# Binding a helical patch on a TetR/AcrR family regulator

The surface this binder covers is a patch of helices and connecting loops on a TetR/AcrR family transcriptional regulator from Pseudomonadota. Proline and tyrosine rings offer nonpolar packing there, among polar and charged side chains. The binder is a 71-residue miniprotein that meets the patch with three helices.

Target sequence: MKAGTEQTGDNTDHQGRRRLTPAEREKQIVDGAIRFFAEVGFEGQTRELAKRLGITQPLLYRYFPSKDSLIERVYLEVFVKRWQPGWDVLIVDRSRSLHDRLTQFYREYTRAIFNYEWVRIFMFAGLKGVNINERYLGIVREKLLRPVCTELREMAGLPSPEVVPLTEEELELAWDLHGGMYYMGIRQWIYHLSVPDDLDGHIDRVVGTFLRGAPETLREHFPSLAPNAPSSSGAN

Starting binder sequence: MTDEEFEEIEELADRAKEIDPEYIAEVERQFSEQMDAIEDSPGGDDEDLAAAERALRALREFLKRFVRENE

In silico complex, binder last:
Amino acid sequence: MKAGTEQTGDNTDHQGRRRLTPAEREKQIVDGAIRFFAEVGFEGQTRELAKRLGITQPLLYRYFPSKDSLIERVYLEVFVKRWQPGWDVLIVDRSRSLHDRLTQFYREYTRAIFNYEWVRIFMFAGLKGVNINERYLGIVREKLLRPVCTELREMAGLPSPEVVPLTEEELELAWDLHGGMYYMGIRQWIYHLSVPDDLDGHIDRVVGTFLRGAPETLREHFPSLAPNAPSSSGAN
Amino acid sequence: MTDEEFEEIEELADRAKEIDPEYIAEVERQFSEQMDAIEDSPGGDDEDLAAAERALRALREFLKRFVRENE
């Protein structure tokens, strides 16, 4: 990482030995903070983090002048930056069945997201009122849940959300699917219980179960969405 | 604070410890307690930033004086 404002001449080690660059030091601190907050939660004092890292408190404050600035960086690294751009394309790719799209998405998502540090930090944030959960789930709602509901309507032969806006009640179906995937992370990393050995196969079955019921649920429980005209979108 | 000011704190702390390690350890302990109190404060982020900067500047000035007077 390029240093911001550089002054010439004075940052070389006079003995020729390489020390950590500012970017390397910052990464060391961020990686340590992620593990620290995953282990002790956000009540953990930054003095203890500094002790763990073998650095002084002034050095820690040089990079992160407040606990909130450190927590914000953890949010960006653990939650925001782990969202893969290809997931946005995958969910809406109608050249593939919705079953295939959702199965691939959740196989990738569970591997990238629901690990030890992520699940524990997310749980601690909810318990202590740190503003991570609402922010991240806002991303999930917009980038995953609304597109899933849109694709469910298409599968069910119902009007697109551009014609009849999605309702909050409809989104709860997508939340239930997502919540079930998240609960495996809680079982594994919070409760220390077994999850299926063949996780990829299990995800396929969960998605299959959801898609066998959800389109019919939309038709039955949201009758204002059902067309009275011939099945013009489905017939062709 | 500038990068040079932070580097100066580290250098001065090392020199001060060579002079009187037990006294400087106590000073550092008291500084740590002050930083804990700032961190635990219900105040806003701007208040915490200002308080931490005042504490760091005070530490630097103390160490400068201590080293100057005792080396």

At the start, binder helix 1 lies against target T56, P58, Y61 and R62. Helix 2 reaches target Q45, T46, R47, Q57 and K67 as well as the P58 and Y61 rings, while helix 3 meets target P58, P65 and S66.

All structures and binding outcomes here are computer predictions, not measurements. Each step mutates the parent sequence, meaning the best design so far, and is judged against it. Mutations always refer to the binder.

## Helix 3 and the target's arginines

Step 1, D45->N + L56->F, is predicted to weaken binding. In the parent sequence, binder D45 hydrogen-bonds to target S66 near the like-charged target D68, and binder L56 rests on target P58. The variant cannot be placed reliably on the target. A phenylalanine may be too bulky here, but the effects of the two mutations cannot be separated, and neither is kept.

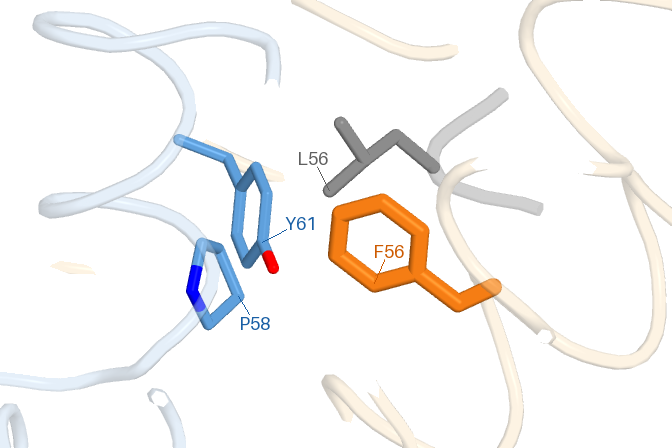
L56->F is shown beside target P58 and Y61, with the old side chain gray, the new one orange and target residues blue. Only one of the repeated predictions is pictured each time, with dashes for its possible hydrogen bonds; some don't hold up in repeat predictions, and the text doesn't count them.

Step 2 makes E7->D + R29->E, and predicted binding strengthens greatly. The shorter acid at binder position 7 preserves the salt bridge to target R62. Binder R29 has no lasting target contact, whereas E29 forms a salt bridge with target R47. That new charge pair is a plausible source of the gain, although neither mutation is tested alone. Both enter the parent sequence.

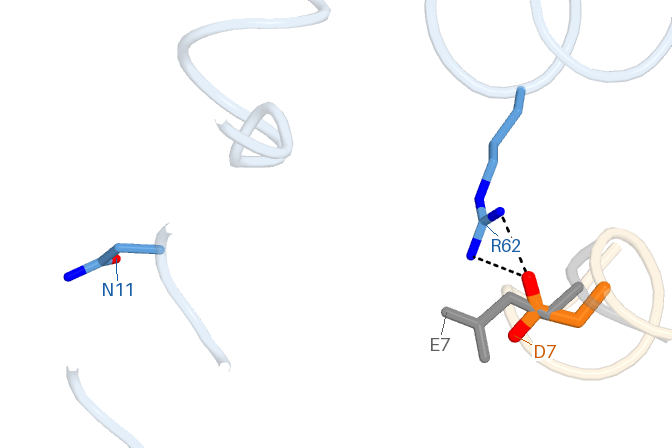
E7->D is shown with target N11 and R62.

## Around target Q57 and Y61

In step 3, S32->R is predicted to weaken binding severely. Binder S32 hydrogen-bonds to target Q57, and with arginine in its place no dependable bound arrangement emerges. The long, positive side chain probably fits poorly where serine sits, and it may also repel nearby target R47. Serine stays.

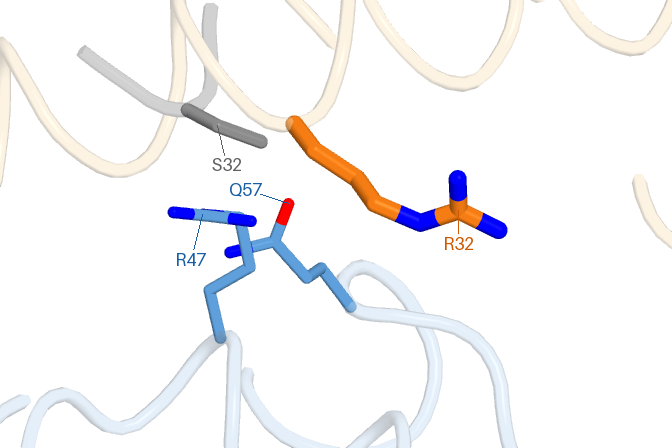
S32->R appears next to target R47 and Q57.

Step 4 tries A52->Y in helix 3, which weakens predicted binding. Binder A52 sits against target Y61, and tyrosine keeps that contact while extending to target P65 and S66. These added contacts do not explain the loss, though the large ring may be awkward to accommodate. The parent sequence keeps alanine.

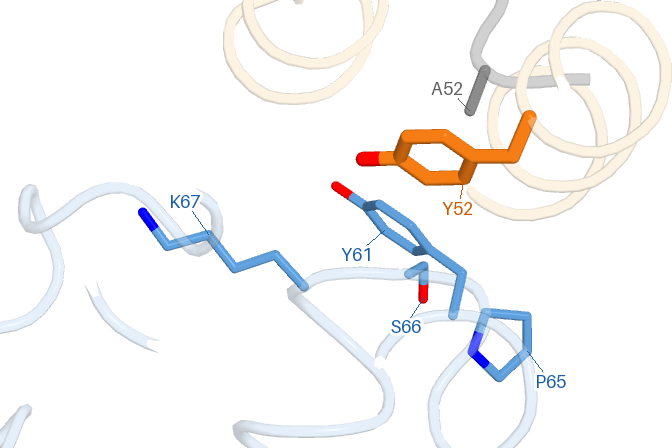
A52->Y is drawn with target Y61, P65, S66 and K67.

With F6->I + S32->R, step 5 is predicted to weaken binding sharply. In the parent sequence, binder F6 covers target P58, Y61 and R62, and binder S32 bonds to target Q57. The variant's position on the target is uncertain, and the pair is dropped. Because S32->R alone does comparable harm, this step says little about isoleucine at position 6.

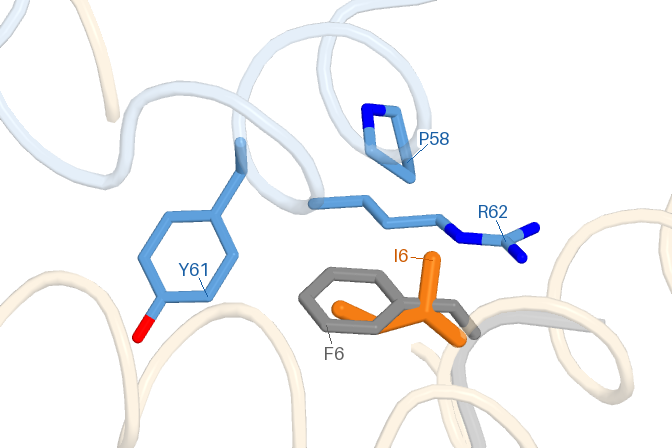
F6->I is shown among target P58, Y61 and R62.

## The far end of helix 2

Step 6 introduces E39->W, and binding is predicted to weaken. Binder E39 hydrogen-bonds to both the backbone and the side chain of target T46 and lies against target K67. Tryptophan spreads over target T46, L60, P65, S66, K67 and L70, with hydrogen bonds to the backbones of target F64 and K67. Binder D36 also gains a hydrogen bond to target Q57, and binder D40 a salt bridge to target K67. All this apparently fails to make up for the lost bonds to target T46, so glutamate stays.

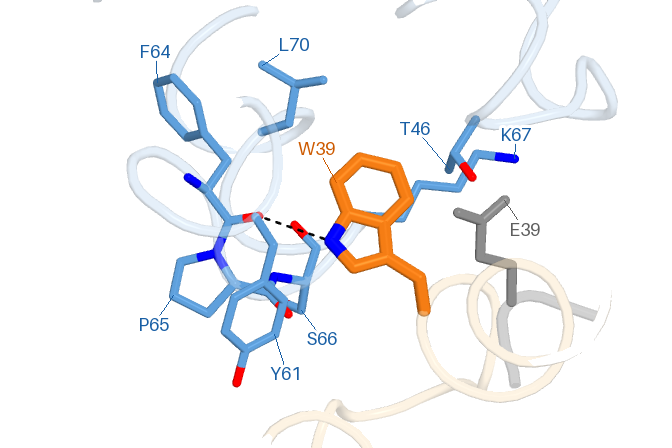
E39->W is drawn with target residues including T46, F64, P65, S66, K67 and L70.

For M35->T in step 7, the prediction is weaker binding. Binder M35 leans on target Y61, while threonine touches both Y61 and Q57. Elsewhere, binder F31 gains contact with those same target residues and binder D45 bonds to target S66. Helix 1 loosens, however: binder F6 and I9 leave target P58, and binder D3 loses its packing against target R62. The short, branched side chain may shift how the whole binder sits, and it is not kept.

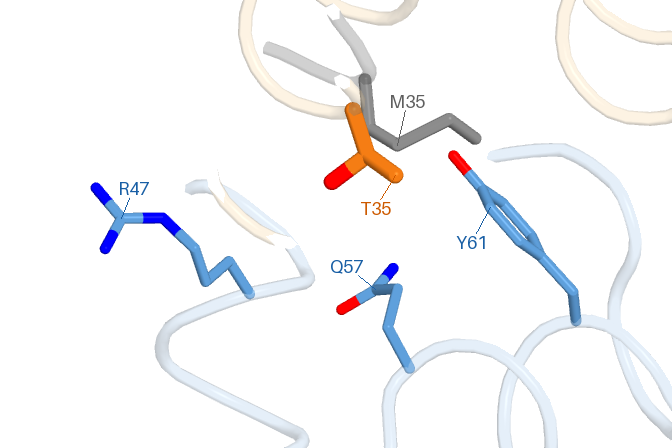
M35->T appears with target R47, Q57 and Y61.

## Helices 1 and 3 along the patch

Step 8, D45->Q, leaves predicted binding about the same. Binder D45 lies close to the negative charge of target D68. Glutamine removes that pairing but finds no steady partner of its own. Relieving this repulsion seems to offer little by itself, and the parent sequence is unchanged.

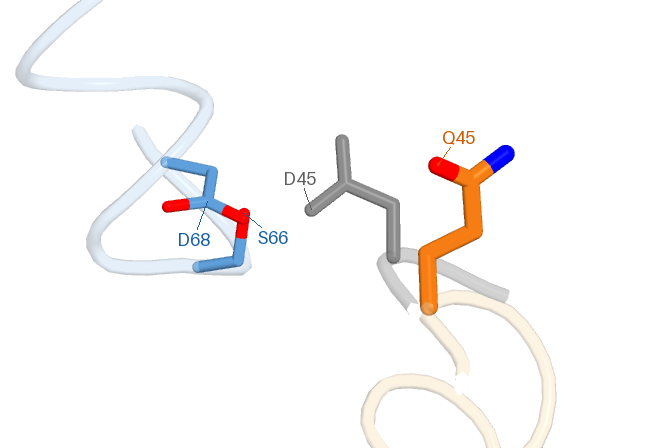
D45->Q is shown near target S66 and D68.

In step 9, D3->Q is predicted to weaken binding. Glutamine still lies against target R62 but cannot form the aspartate's salt bridge, and binder E10 also loses its hydrogen bond and packing with target T56. This suggests that the charge at position 3 matters beyond simple contact. Aspartate is retained.

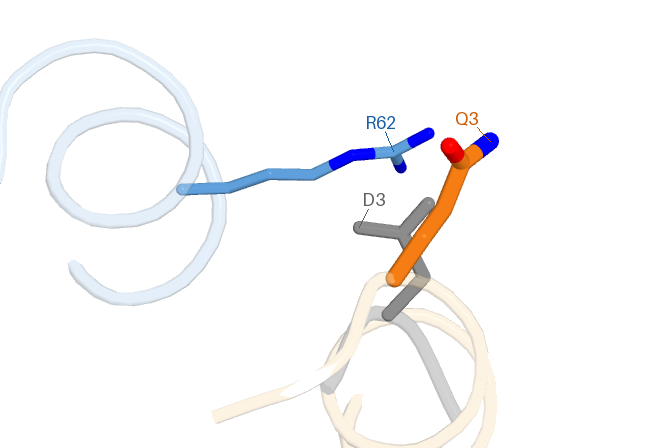
D3->Q is drawn beside target R62.

Step 10 tests L56->T, and modelled binding weakens. The binder's leucine rests on target P58, whereas threonine contacts target Y61 instead. Binder F31 picks up target Q57, but binder E10 loses its hold on the target's own T56. A smaller, more polar side chain probably covers the proline ring less well, and leucine stays.

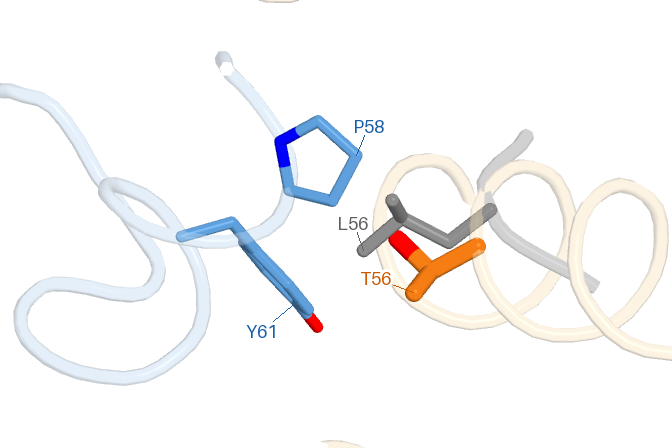
L56->T appears with target P58 and Y61.

## Between target T46 and K67

E39->N, in step 11, is predicted to weaken binding greatly. The variant has no trustworthy placement, so its contacts cannot be read. Asparagine is shorter than glutamate and uncharged, and it probably cannot reproduce the hydrogen bonds to target T46 or complement target K67. The mutation is discarded.

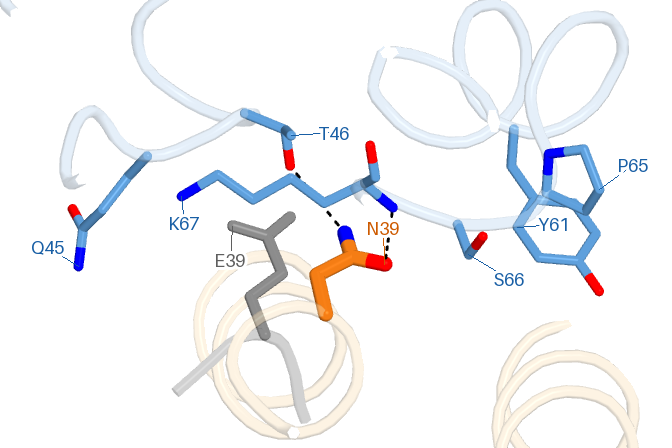
E39->N is shown with target Q45, T46, Y61, P65, S66 and K67.

Step 12 combines F6->D + E39->R, and predicted binding is far weaker. Again the binder finds no convincing position. Aspartate puts a charge where binder F6 covers the target P58 and Y61 rings, while arginine replaces the acid bonded to target T46 with a positive group near target K67. Either could be damaging, and neither is carried forward.

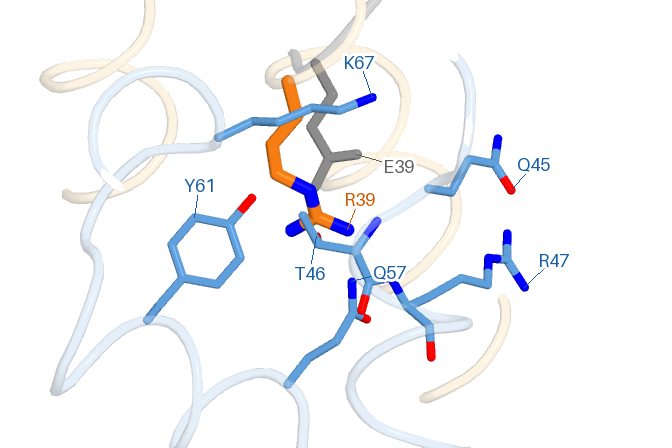
E39->R, laid onto the parent sequence's pose, is shown with target Q45, T46, R47, Q57, Y61 and K67.

## From target D68 back to R62

Step 13 makes D48->R, which is predicted to strengthen binding. Binder D48 has no regular partner, but arginine reaches from helix 3 to form a salt bridge with target D68. Binder D45 gains a hydrogen bond to target S66, while binder E10 loses contact with target T56. Set beside step 8, this suggests that giving target D68 a positive partner does more than just removing a nearby acid. R48 joins the parent sequence.

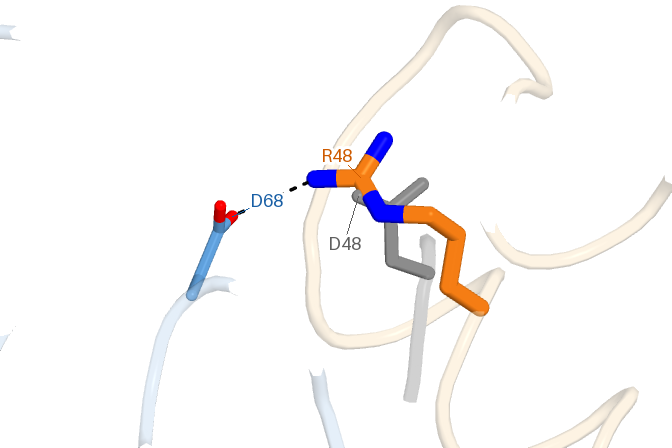
D48->R is drawn next to target D68.

In step 14, D3->P + S32->F brings a large predicted weakening of binding. Proline only grazes target R62, giving up the salt bridge. Phenylalanine lies against target R47 and Q57 but lacks serine's hydrogen bond to Q57. Both losses agree with earlier single mutations at these positions, though their shares here are unknown. The pair is set aside.

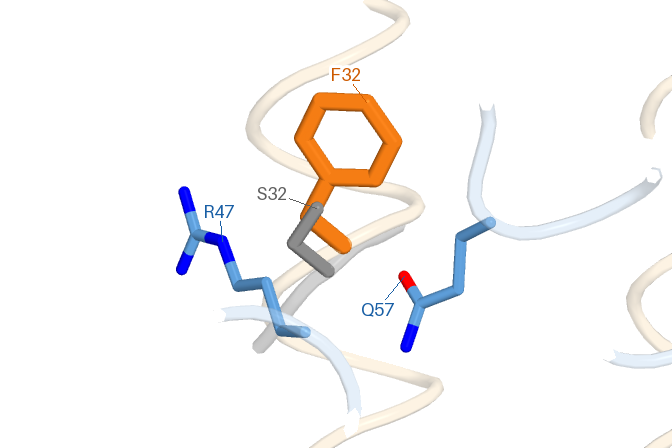
S32->F appears beside target R47 and Q57.

Step 15 pairs F6->I + L49->R and is predicted to strengthen binding. Binder I6 keeps target P58 and R62 but no longer reaches Y61, and binder R49 keeps target P65 but not S66. Binder E10 regains its hydrogen bond to target T56, while binder F31 leaves target P58 and binder E39 loses a salt bridge to target K67. These contacts do not readily explain the gain, and neither mutation can be credited alone. Both are kept.

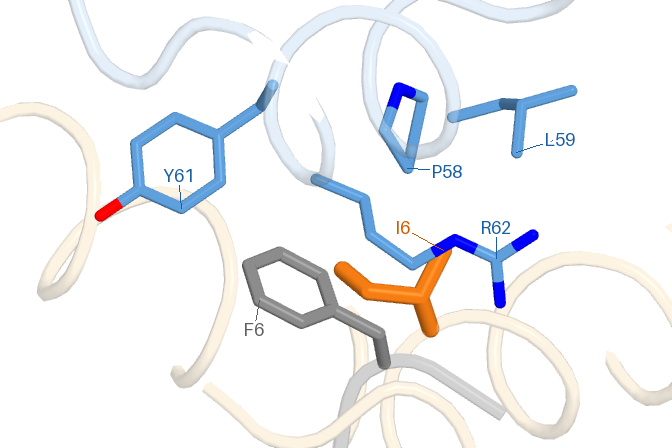
F6->I is shown with target P58, L59, Y61 and R62.

## The whole interface

The best design overall is that of step 15, which carries F6->I + E7->D + R29->E + D48->R + L49->R. It is predicted to bind far more strongly than the start, and its interface is modelled with confidence.

Final binder sequence: MTDEEIDEIEELADRAKEIDPEYIAEVEEQFSEQMDAIEDSPGGDDERRAAAERALRALREFLKRFVRENE

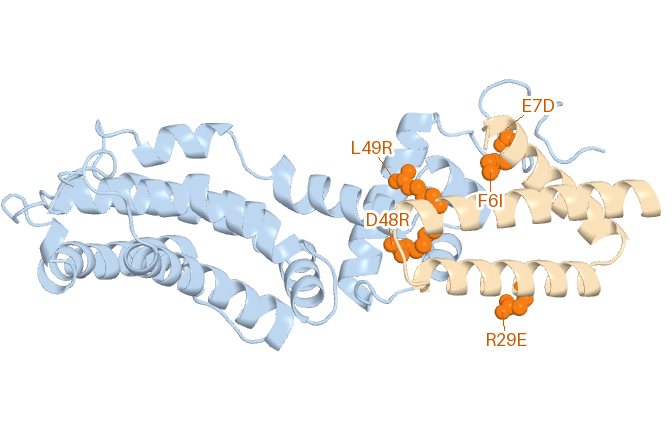
The final complex is shown with the target pale blue, the binder pale orange and the side chains that differ from the start as orange spheres.

The predictions favor a binder that complements this target's charges: acids at binder positions 3 and 7 for target R62, acids at 29 and 36 for target R47, and arginine at 48 for target D68. They also favor well-placed hydrogen bonds, from a small serine at 32 to target Q57 and from glutamate at 39 to target T46. Over the target P58 and Y61 rings, the preferred design uses moderately sized nonpolar side chains at binder positions 6, 9 and 56 and alanine at 52, and it retains methionine at 35.

The same predictions argue against arginine at binder position 32, tyrosine at 52, threonine at 35 or 56, and replacing the acid at 3 or 39. Extra contact area is a poor guide on this surface, where the aromatic side chains tried at 39 and 52 touch more of the target yet are predicted to weaken binding.